Q: The target is a DUF4352 domain-containing protein from Blastococcus mobilis: MRRQALVTAVAALLLAGCGNDDGDAGTSPGAAASASDECVGYGCSDEQDADLLKREAEAYTASVTEPEGNFVEFPDGLKVTIVSLAVPDPEVFRQQADGEQPLVLTTRWENTSAEPIEFADYDTTNARLLSGPNGFQADHYAVGGPDTELPARLVPGTTFDYKIYYSVPDPSELELVFNPNPEVYLDFTFTDVETLL

The starting binder is a nanobody: QVQLQESGGGLVQPGGSLRLSCAASGSISSLNTVGWYRQPPGKQREWVATITIKGAPFYADSVKGRFAISRDNAKNTVYLQMNDLKPEDTAVYYCNAKLRKVRSWGQGTQVTVSS

Predicted structure:
Amino acid sequence: MRRQALVTAVAALLLAGCGNDDGDAGTSPGAAASASDECVGYGCSDEQDADLLKREAEAYTASVTEPEGNFVEFPDGLKVTIVSLAVPDPEVFRQQADGEQPLVLTTRWENTSAEPIEFADYDTTNARLLSGPNGFQADHYAVGGPDTELPARLVPGTTFDYKIYYSVPDPSELELVFNPNPEVYLDFTFTDVETLL
Amino acid sequence: QVQLQESGGGLVQPGGSLRLSCAASGSISSLNTVGWYRQPPGKQREWVATITIKGAPFYADSVKGRFAISRDNAKNTVYLQMNDLKPEDTAVYYCNAKLRKVRSWGQGTQVTVSS
């Protein structure tokens, strides 16, 4: 799986090549599975397939410590930036398992396309924070207050902040698997998220 | 290559203190976020404390108020000061940190709290 912000170039250079695409006038190759004699996706050798899968996996992950590693831009122009990770105000956050650390993740959503993005089918509980060396998933909390509900849509060129609250068993190593609409997007993983603390 | 090295373990009586160290050997790379873990005899490894690269400390409930984690970036070392030690603190203590984008465990240091 590729970093989704890069998919447009790869849709010219898409997927499995193959001719099992939406357009018959050629492949939509999104990334475009052209019919060259080289193995372009579909029908590749095992080694070529493994190399492709490795490149796709690397494209869907980034460290928040690297330049441009703190955001993802999806193919429809939704850009989500990891703004901060912090200990929430104790007055706001009280529902957690004993011995776990409450944390609040602030995200910033921006529409970089020319069309509105509708959020009716979006679910931010798919933002999974993995905790510790074994990656146990931290529980979500529902917290009332500002920035805890998605708007109906995001018009081009506008932004909003959205906060997600977690109860974290081990804050030593944190990864965020982010996908607000699995029917539309592929998972994107942010690594080194604990460095924001 | 680059490895984590714990030190400072030993035998101590209940109520005593020890200071553990976690250092990267053979490298110029700075330690990132460091976690301390412990494995009591016959039990699974459990999280004890974390210090982030920014210096923010976090503790498991069982050690809050007795243990203090700190870092010395000039020495590329993280310390776990353990006070008021109890027999249930007996364990092999491990540090875990990211070095050159790879998380690594140290070899462990034994802490035994016994009369």
């Amino acid at each position: 799986m590729r970093r989704q912000a890069l998919v447009t170039a790869v849709a010219a250079l898409l997927l499995a090549g193959c001719g099992n695409d939406d357009g018959d006038a050629g492949t939509s190759p999104g990334a475009a599975a052209s019919a060259s004699d080289e193995c372009v996706g579909y029908g590749c050798s095992d080694e070529q397939d493994a190399d492709l899968l490795k490149r796709e996996a690397e494209a869907y992950t980034a460290s928040v410590t690297e330049p441009e590693g703190n955001f993802v831009e999806f193919p429809d122009g939704l850009k989500v930036t990891i703004v901060s990770l912090a200990v929430p105000d104790p007055e706001v956050f009280r529902q957690q398992a004993d011995g776990e650390q409450p944390l609040v993740l602030t995200t910033r959503w921006e529409n970089t396309s020319a069309e509105p993005i509708e959020f009716a089918d979006y679910d931010t509980t798919n933002a999974r924070l993995l905790s510790g060396p074994n990656g146990f998933q931290a529980d979500h909390y529902a917290v009332g207050g500002p920035d805890t509900e998605l708007p109906a849509r995001l018009v081009p060129g506008t932004t909003f902040d959205y906060k997600i609250y977690y109860s974290v068993p081990d804050p030593s190593e944190l990864e965020l698997v982010f996908n607000p609409n699995p029917e539309v997007y592929l998972d994107f993983t942010f690594t080194d998220v604990e460095t924001l603390l | 290559q680059v490895q984590l090295q714990e030190s400072g373990g030993g035998l101590v009586q209940p109520g005593g203190s020890l200071r553990l160290s976690c250092a990267a050997s053979g490298s110029i790379s700075s330690l990132n976020t460091v976690g301390w873990y412990r494995q009591p005899p016959g039990k699974q490894r459990e999280w004890v404390a974390t210090i982030t690269i920014k210096g923010a400390p976090f503790y498991a409930d069982s050690v809050k108020g007795r243990f203090a984690i700190s870092r010395d970036n000039a020495k590329n070392t993280v310390y776990l000061q353990m006070n008021d030690l109890k027999p249930e603190d007996t364990a092999v203590y491990y540090c875990n940190a990211k070095l050159r984008k790879v998380r690594s465990w140290g070899q462990g240091t034994q802490v035994t709290v016994s009369s």

How does it sit?

A: Numbering sequentially along each chain, binder Tyr37, Trp47 and Thr50 meet the target's Asp170–Ser172 loop. CDR2 covers target Thr195–Leu197, and basic CDR3 residues pair with target carboxylates. Every structure and binding effect here is computed, not measured.

Q: Framework aside, start with CDR1, where Gly35 grazes target Ser172. How does G35N look for binding?

A: Very poor; predicted binding deteriorates sharply. No reliable pose emerges, perhaps because there is little room for a side chain.

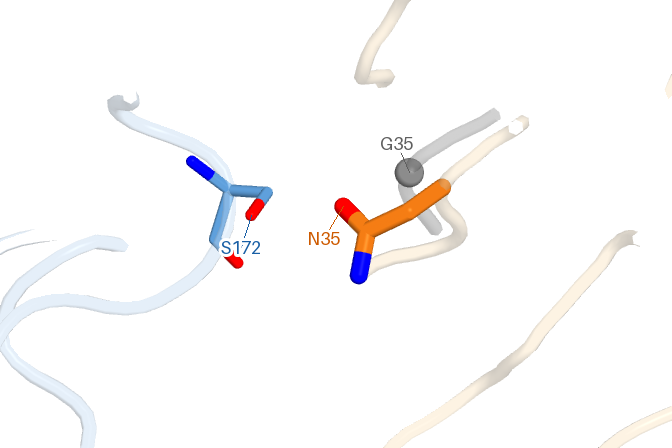
G35N beside target Ser172, with the old residue gray, the new orange and the target blue. Throughout, dashed lines are the polar contacts of just the one model drawn; a bond that most other predictions lack is treated as absent in the text.

Q: Binder Thr50 contacts target Pro171 and hydrogen-bonds to Ser172, while binder Lys101 pairs with target Glu66. Is G35T with T50I and K101Y stronger or weaker than the incumbent, our best design so far?

A: Far weaker in prediction, with no dependable pose. Crowding or lost polar contacts could be responsible.

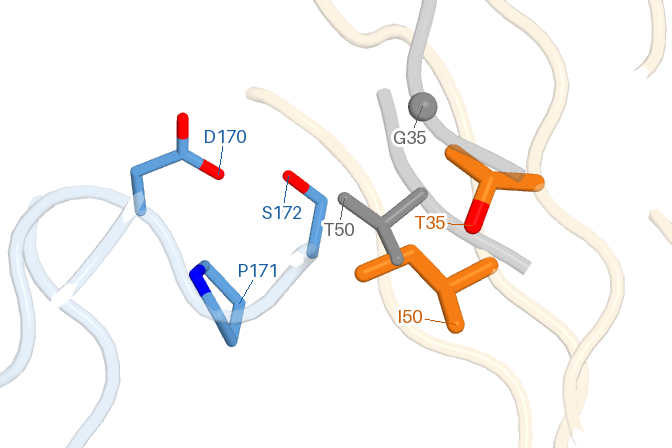
T50I and G35T near target Asp170, Pro171 and Ser172.

Q: Phe58 in CDR2 rests against target Val87, Gln101, Pro171 and Leu197. Should F58V improve the binder?

A: No, expect a steep decline. The pose becomes uncertain; valine is probably too short to span this largely nonpolar patch.

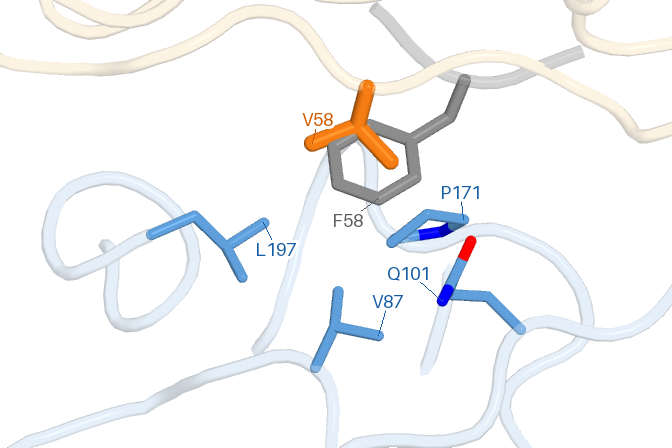
F58V among target Val87, Gln101, Pro171 and Leu197.

Q: Binder Ala56 and Arg100 make no steady contact. How do A56T and R100G look?

A: Promising: predicted binding improves, and both are kept. Binder Thr56 brushes target Leu197, while Gly100 in CDR3 stays unengaged, so the contacts explain little.

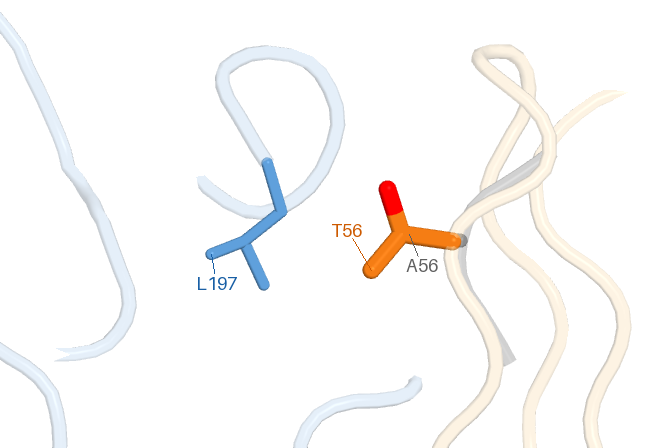
A56T beside target Leu197.

Q: Binder Thr50 holds target Ser172, binder Ile53 grazes target Thr195, and binder Arg103 bridges to target Glu173 and Glu194. Stronger or weaker with T50S, I53V and R103A?

A: Much weaker, by prediction, and without a settled pose. Losing the salt bridges is plausibly costly, though this round cannot separate the replacements.

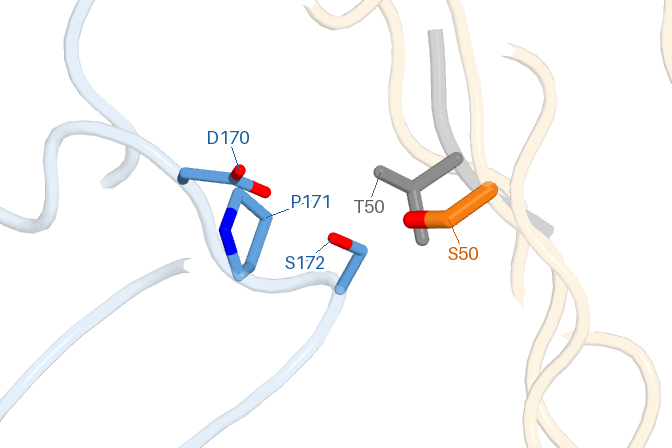
T50S near target Asp170, Pro171 and Ser172.

Q: Binder Ile28, Ser29 and Pro57 have no lasting target contacts. Should I28V, S29A and P57E help?

A: Yes, improvement is expected, and all three join the incumbent. None engages the target steadily, leaving the gain unexplained.

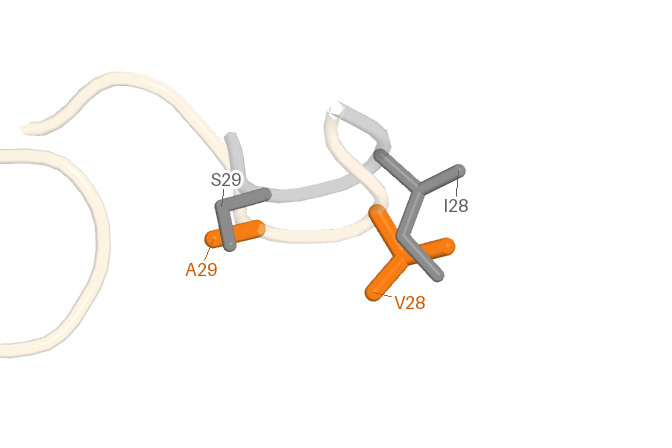
I28V and S29A, with no target residue close enough to draw.

Q: Binder Thr52 and Lys54 hydrogen-bond to the target backbone at Leu197 and Leu196 respectively; binder Lys101 pairs with target Glu66. How do T52V, K54R and K101R look?

A: Poor; modelled binding falls greatly and the pose shifts. The salt bridge survives and both CDR2 residues still touch target Leu197, arginine only lightly. Both backbone hydrogen bonds disappear, a likely cause; valine lacks the necessary hydroxyl.

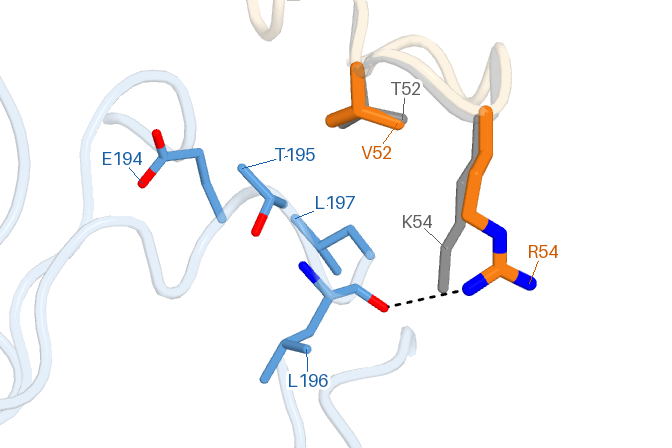
K54R and T52V along target Glu194–Leu197.

Q: Binder Thr33 lies against target Ser172 and Glu194, and binder Thr52 holds target Leu197. Is T33K with T52L stronger or weaker?

A: Far weaker, as computed, with no convincing placement. Lysine may be too long despite the nearby acids, and leucine cannot supply threonine's hydrogen bond.

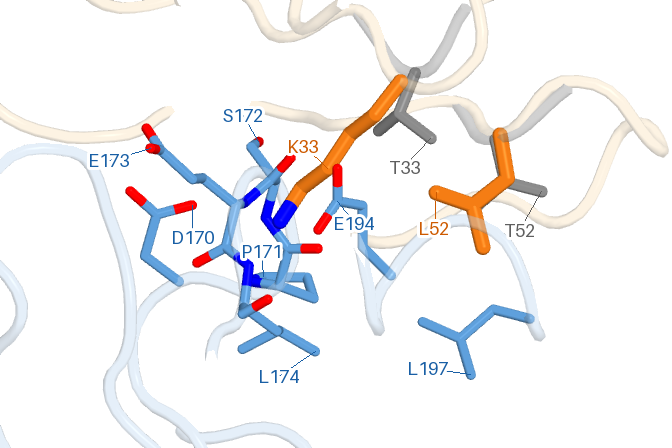
T33K and T52L laid onto the earlier pose, near target Ser172, Glu194 and Leu197.

Q: Binder Phe58 now also reaches target Leu103, and binder Tyr59's backbone hydrogen-bonds to target Gln101. Would F58Y with Y59R improve things?

A: No, expect a large decline, with the pose unresolved. An added hydroxyl may suit the nonpolar patch badly, but arginine could also be responsible.

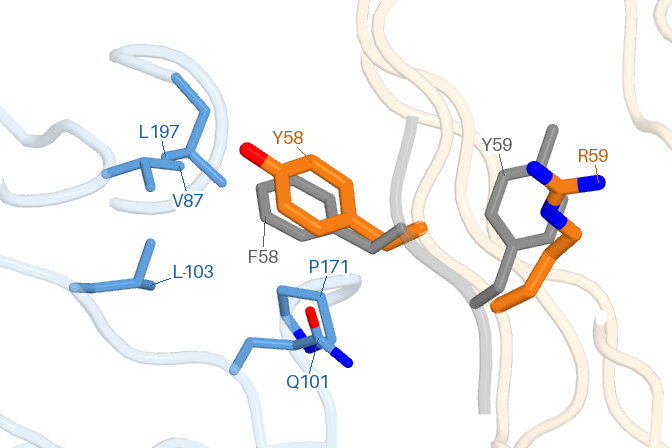
F58Y and Y59R near target Val87, Gln101 and Leu103.

Q: How does F58M alone look, replacing the ring on that same patch?

A: Very poor for predicted binding. Methionine keeps target Gln101, Pro171 and Leu197 but misses Val87 and Leu103, and binder Trp47 and Tyr59 lose target Gln101. Hydrophobicity apparently needs the ring's shape too.

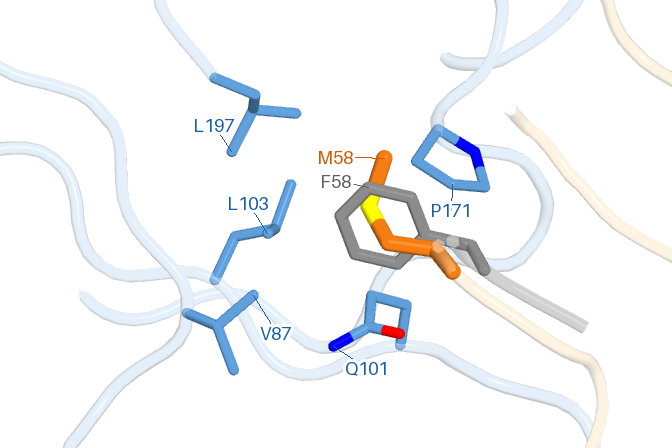
F58M among target Val87, Gln101, Leu103, Pro171 and Leu197.

Q: Back at binder Gly35, which skims target Ser172, is G35S stronger or weaker?

A: Predicted to be much weaker. Serine also just skims target Ser172, whose hydrogen bonds switch from binder Trp47 and Thr50 to Tyr37. Even a small side chain may crowd this spot, though the contacts don't establish that.

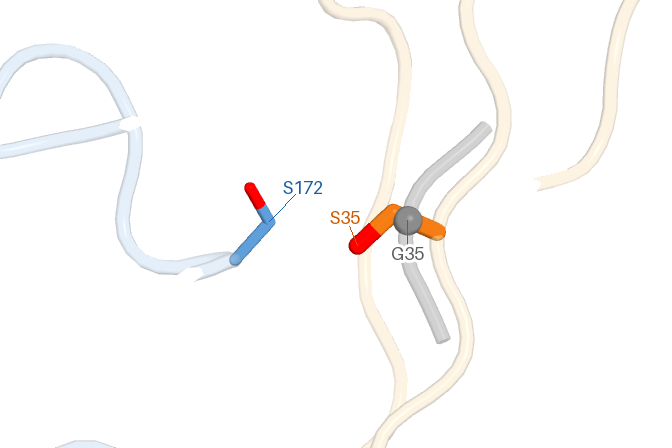
G35S beside target Ser172.

Q: Binder Thr50 meets target Pro171 and Ser172, and binder Tyr59 holds target Gln101. Should T50M with Y59S help?

A: No, expect a major decline. Methionine keeps the packing without the hydrogen bond, and serine loses target Gln101. Binder Trp47, Thr52 and Phe58 each lose a contact, suggesting wider loosening.

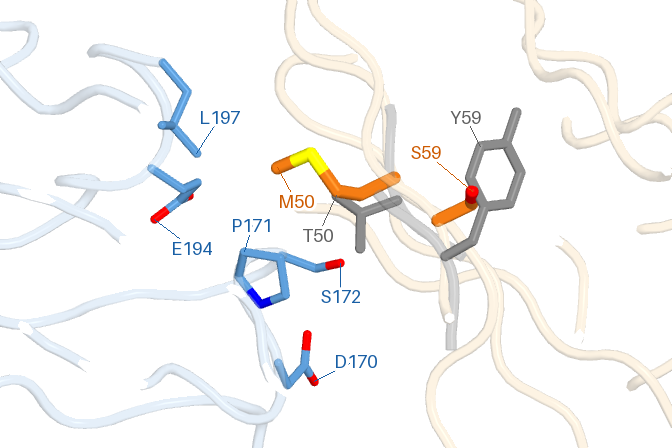
T50M and Y59S with target Asp170–Ser172, Glu194 and Leu197.

Q: Binder Lys98 forms a salt bridge with target Asp192. How does K98H look, with T50W at the target's Ser172 loop?

A: Poor; computed binding drops steeply, and no pose is trustworthy. Tryptophan may be too bulky, and mostly neutral histidine is a weak substitute for lysine's charge.

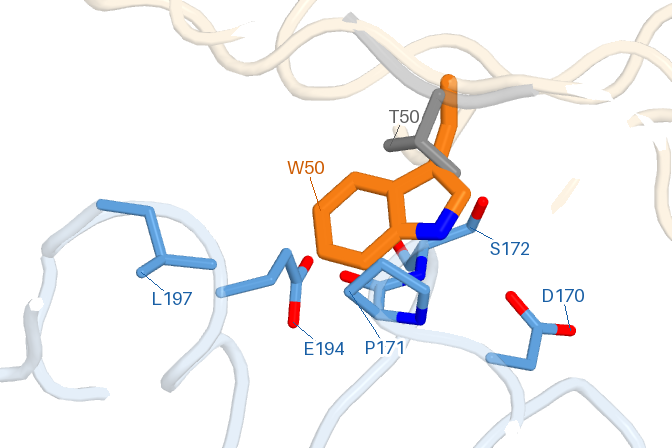
T50W laid onto the earlier pose, near target Asp170–Ser172.

Q: Leu31 in CDR1 has no steady target contact. Is L31F stronger or weaker?

A: Stronger in prediction, and it becomes the incumbent. Phenylalanine makes no steady contact either, but binder Asn32 gains hydrogen bonds to target Asp192 and Glu194, suggesting that CDR1 settles differently. The gain comes despite binder Trp47 and Thr50 losing their hydrogen bonds to target Ser172.

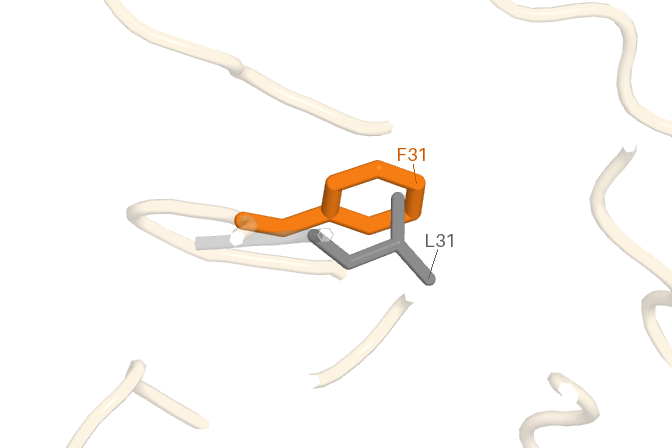
L31F, with no target residue close enough to draw.

Q: Binder Thr33 touches target Glu194 and now hydrogen-bonds to Ser172's backbone; binder Phe58 and Tyr59 sit as before. Should T33A, F58Y and Y59H improve binding?

A: No, expect a sharp decline. Alanine retains only packing against target Ser172, tyrosine misses target Val87 and Leu103, and histidine loses target Gln101. Any of these losses could matter.

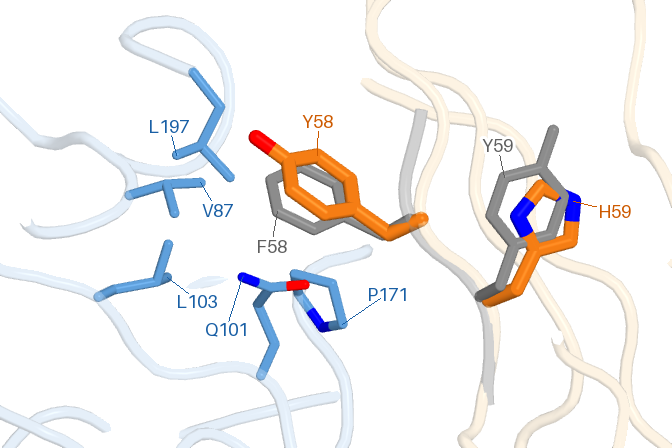
F58Y and Y59H near target Val87, Gln101 and Leu103.

Q: Binder Arg103 forms a salt bridge with target Glu173. How does R103E look?

A: Very poor; predicted binding deteriorates greatly. The nanobody adopts a different pose, with the glutamate just brushing target Ala142. Repulsion from the acidic surface is the likely reason.

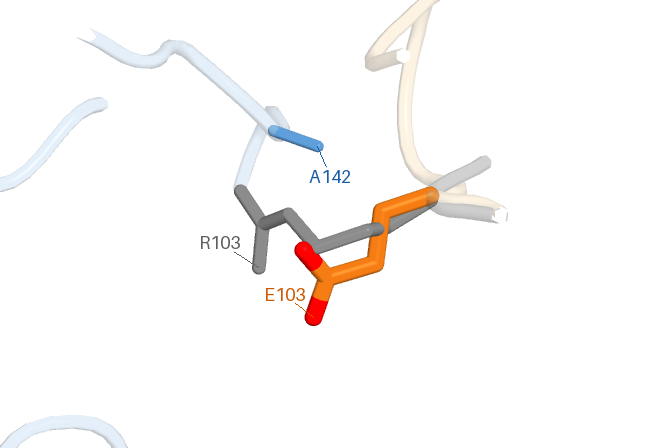
R103E near target Ala142, with the old binder laid onto the new pose.

Q: Binder Thr50 touches target Ser172, binder Thr56 now hydrogen-bonds to target Leu197's backbone, and binder Phe58 covers its patch. Stronger or weaker with T50A, T56R and F58L?

A: Far weaker, as modelled, with no clear pose. Reduced packing and the loss of threonine's hydrogen bond may both contribute.

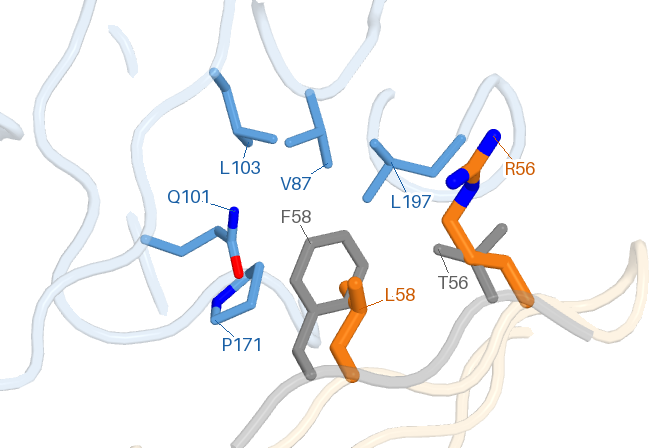
F58L and T56R near target Gln101, Pro171 and Leu197.

Q: With those same contacts at binder Thr56 and Phe58, should T56S and F58L help?

A: No, expect a decline, though a smaller one. Serine only grazes target Leu197, and leucine keeps just target Gln101 and Pro171. Binder Tyr37, Trp47 and Tyr59 also lose contacts. The missing ring probably contributes.

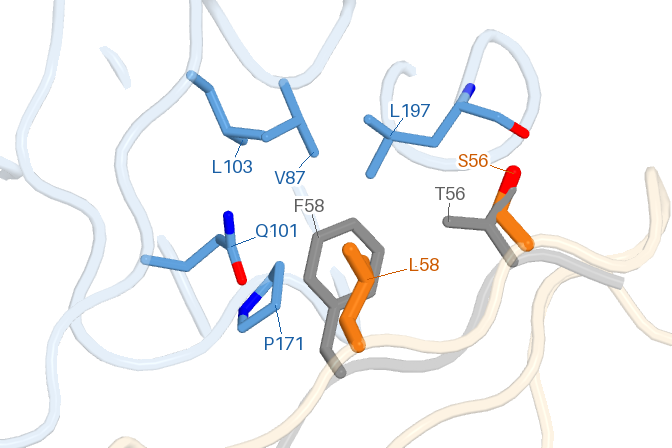
F58L and T56S near target Gln101, Pro171 and Leu197.

Q: Which design is best overall?

A: The one carrying I28V, S29A, L31F, A56T, P57E and R100G, confidently placed and predicted to bind far better than the start: QVQLQESGGGLVQPGGSLRLSCAASGSVASFNTVGWYRQPPGKQREWVATITIKGTEFYADSVKGRFAISRDNAKNTVYLQMNDLKPEDTAVYYCNAKLGKVRSWGQGTQVTVSS

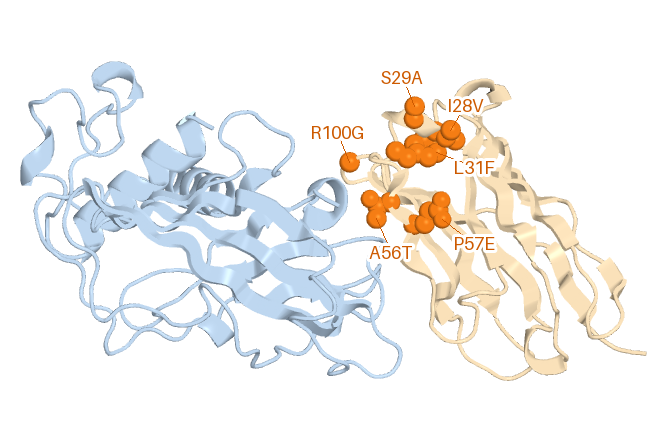
The final complex, with the target pale blue, the binder pale orange and changed side chains as orange spheres.

Q: What does this target want from a binder?

A: The predictions favor phenylalanine at binder position 58, spanning target Val87, Gln101, Leu103, Pro171 and Leu197. They favor hydrogen-bond donors at binder Thr52, Lys54 and Thr56 for the backbone of target Leu196 and Leu197. Target Glu173, Asp192 and Glu194 suit the binder's positive Lys98 and Arg103 and polar Asn32. Against the target's Asp170–Ser172 loop, the favored binder keeps compact Thr33, Gly35 and Thr50 beside aromatic Tyr37 and Trp47, although the threonines are only ever replaced alongside other residues.

Predicted gains come from positions with no steady contact beforehand. The predictions argue against adding a side chain at binder position 35, substituting the ring at 58 or placing a negative charge at 103.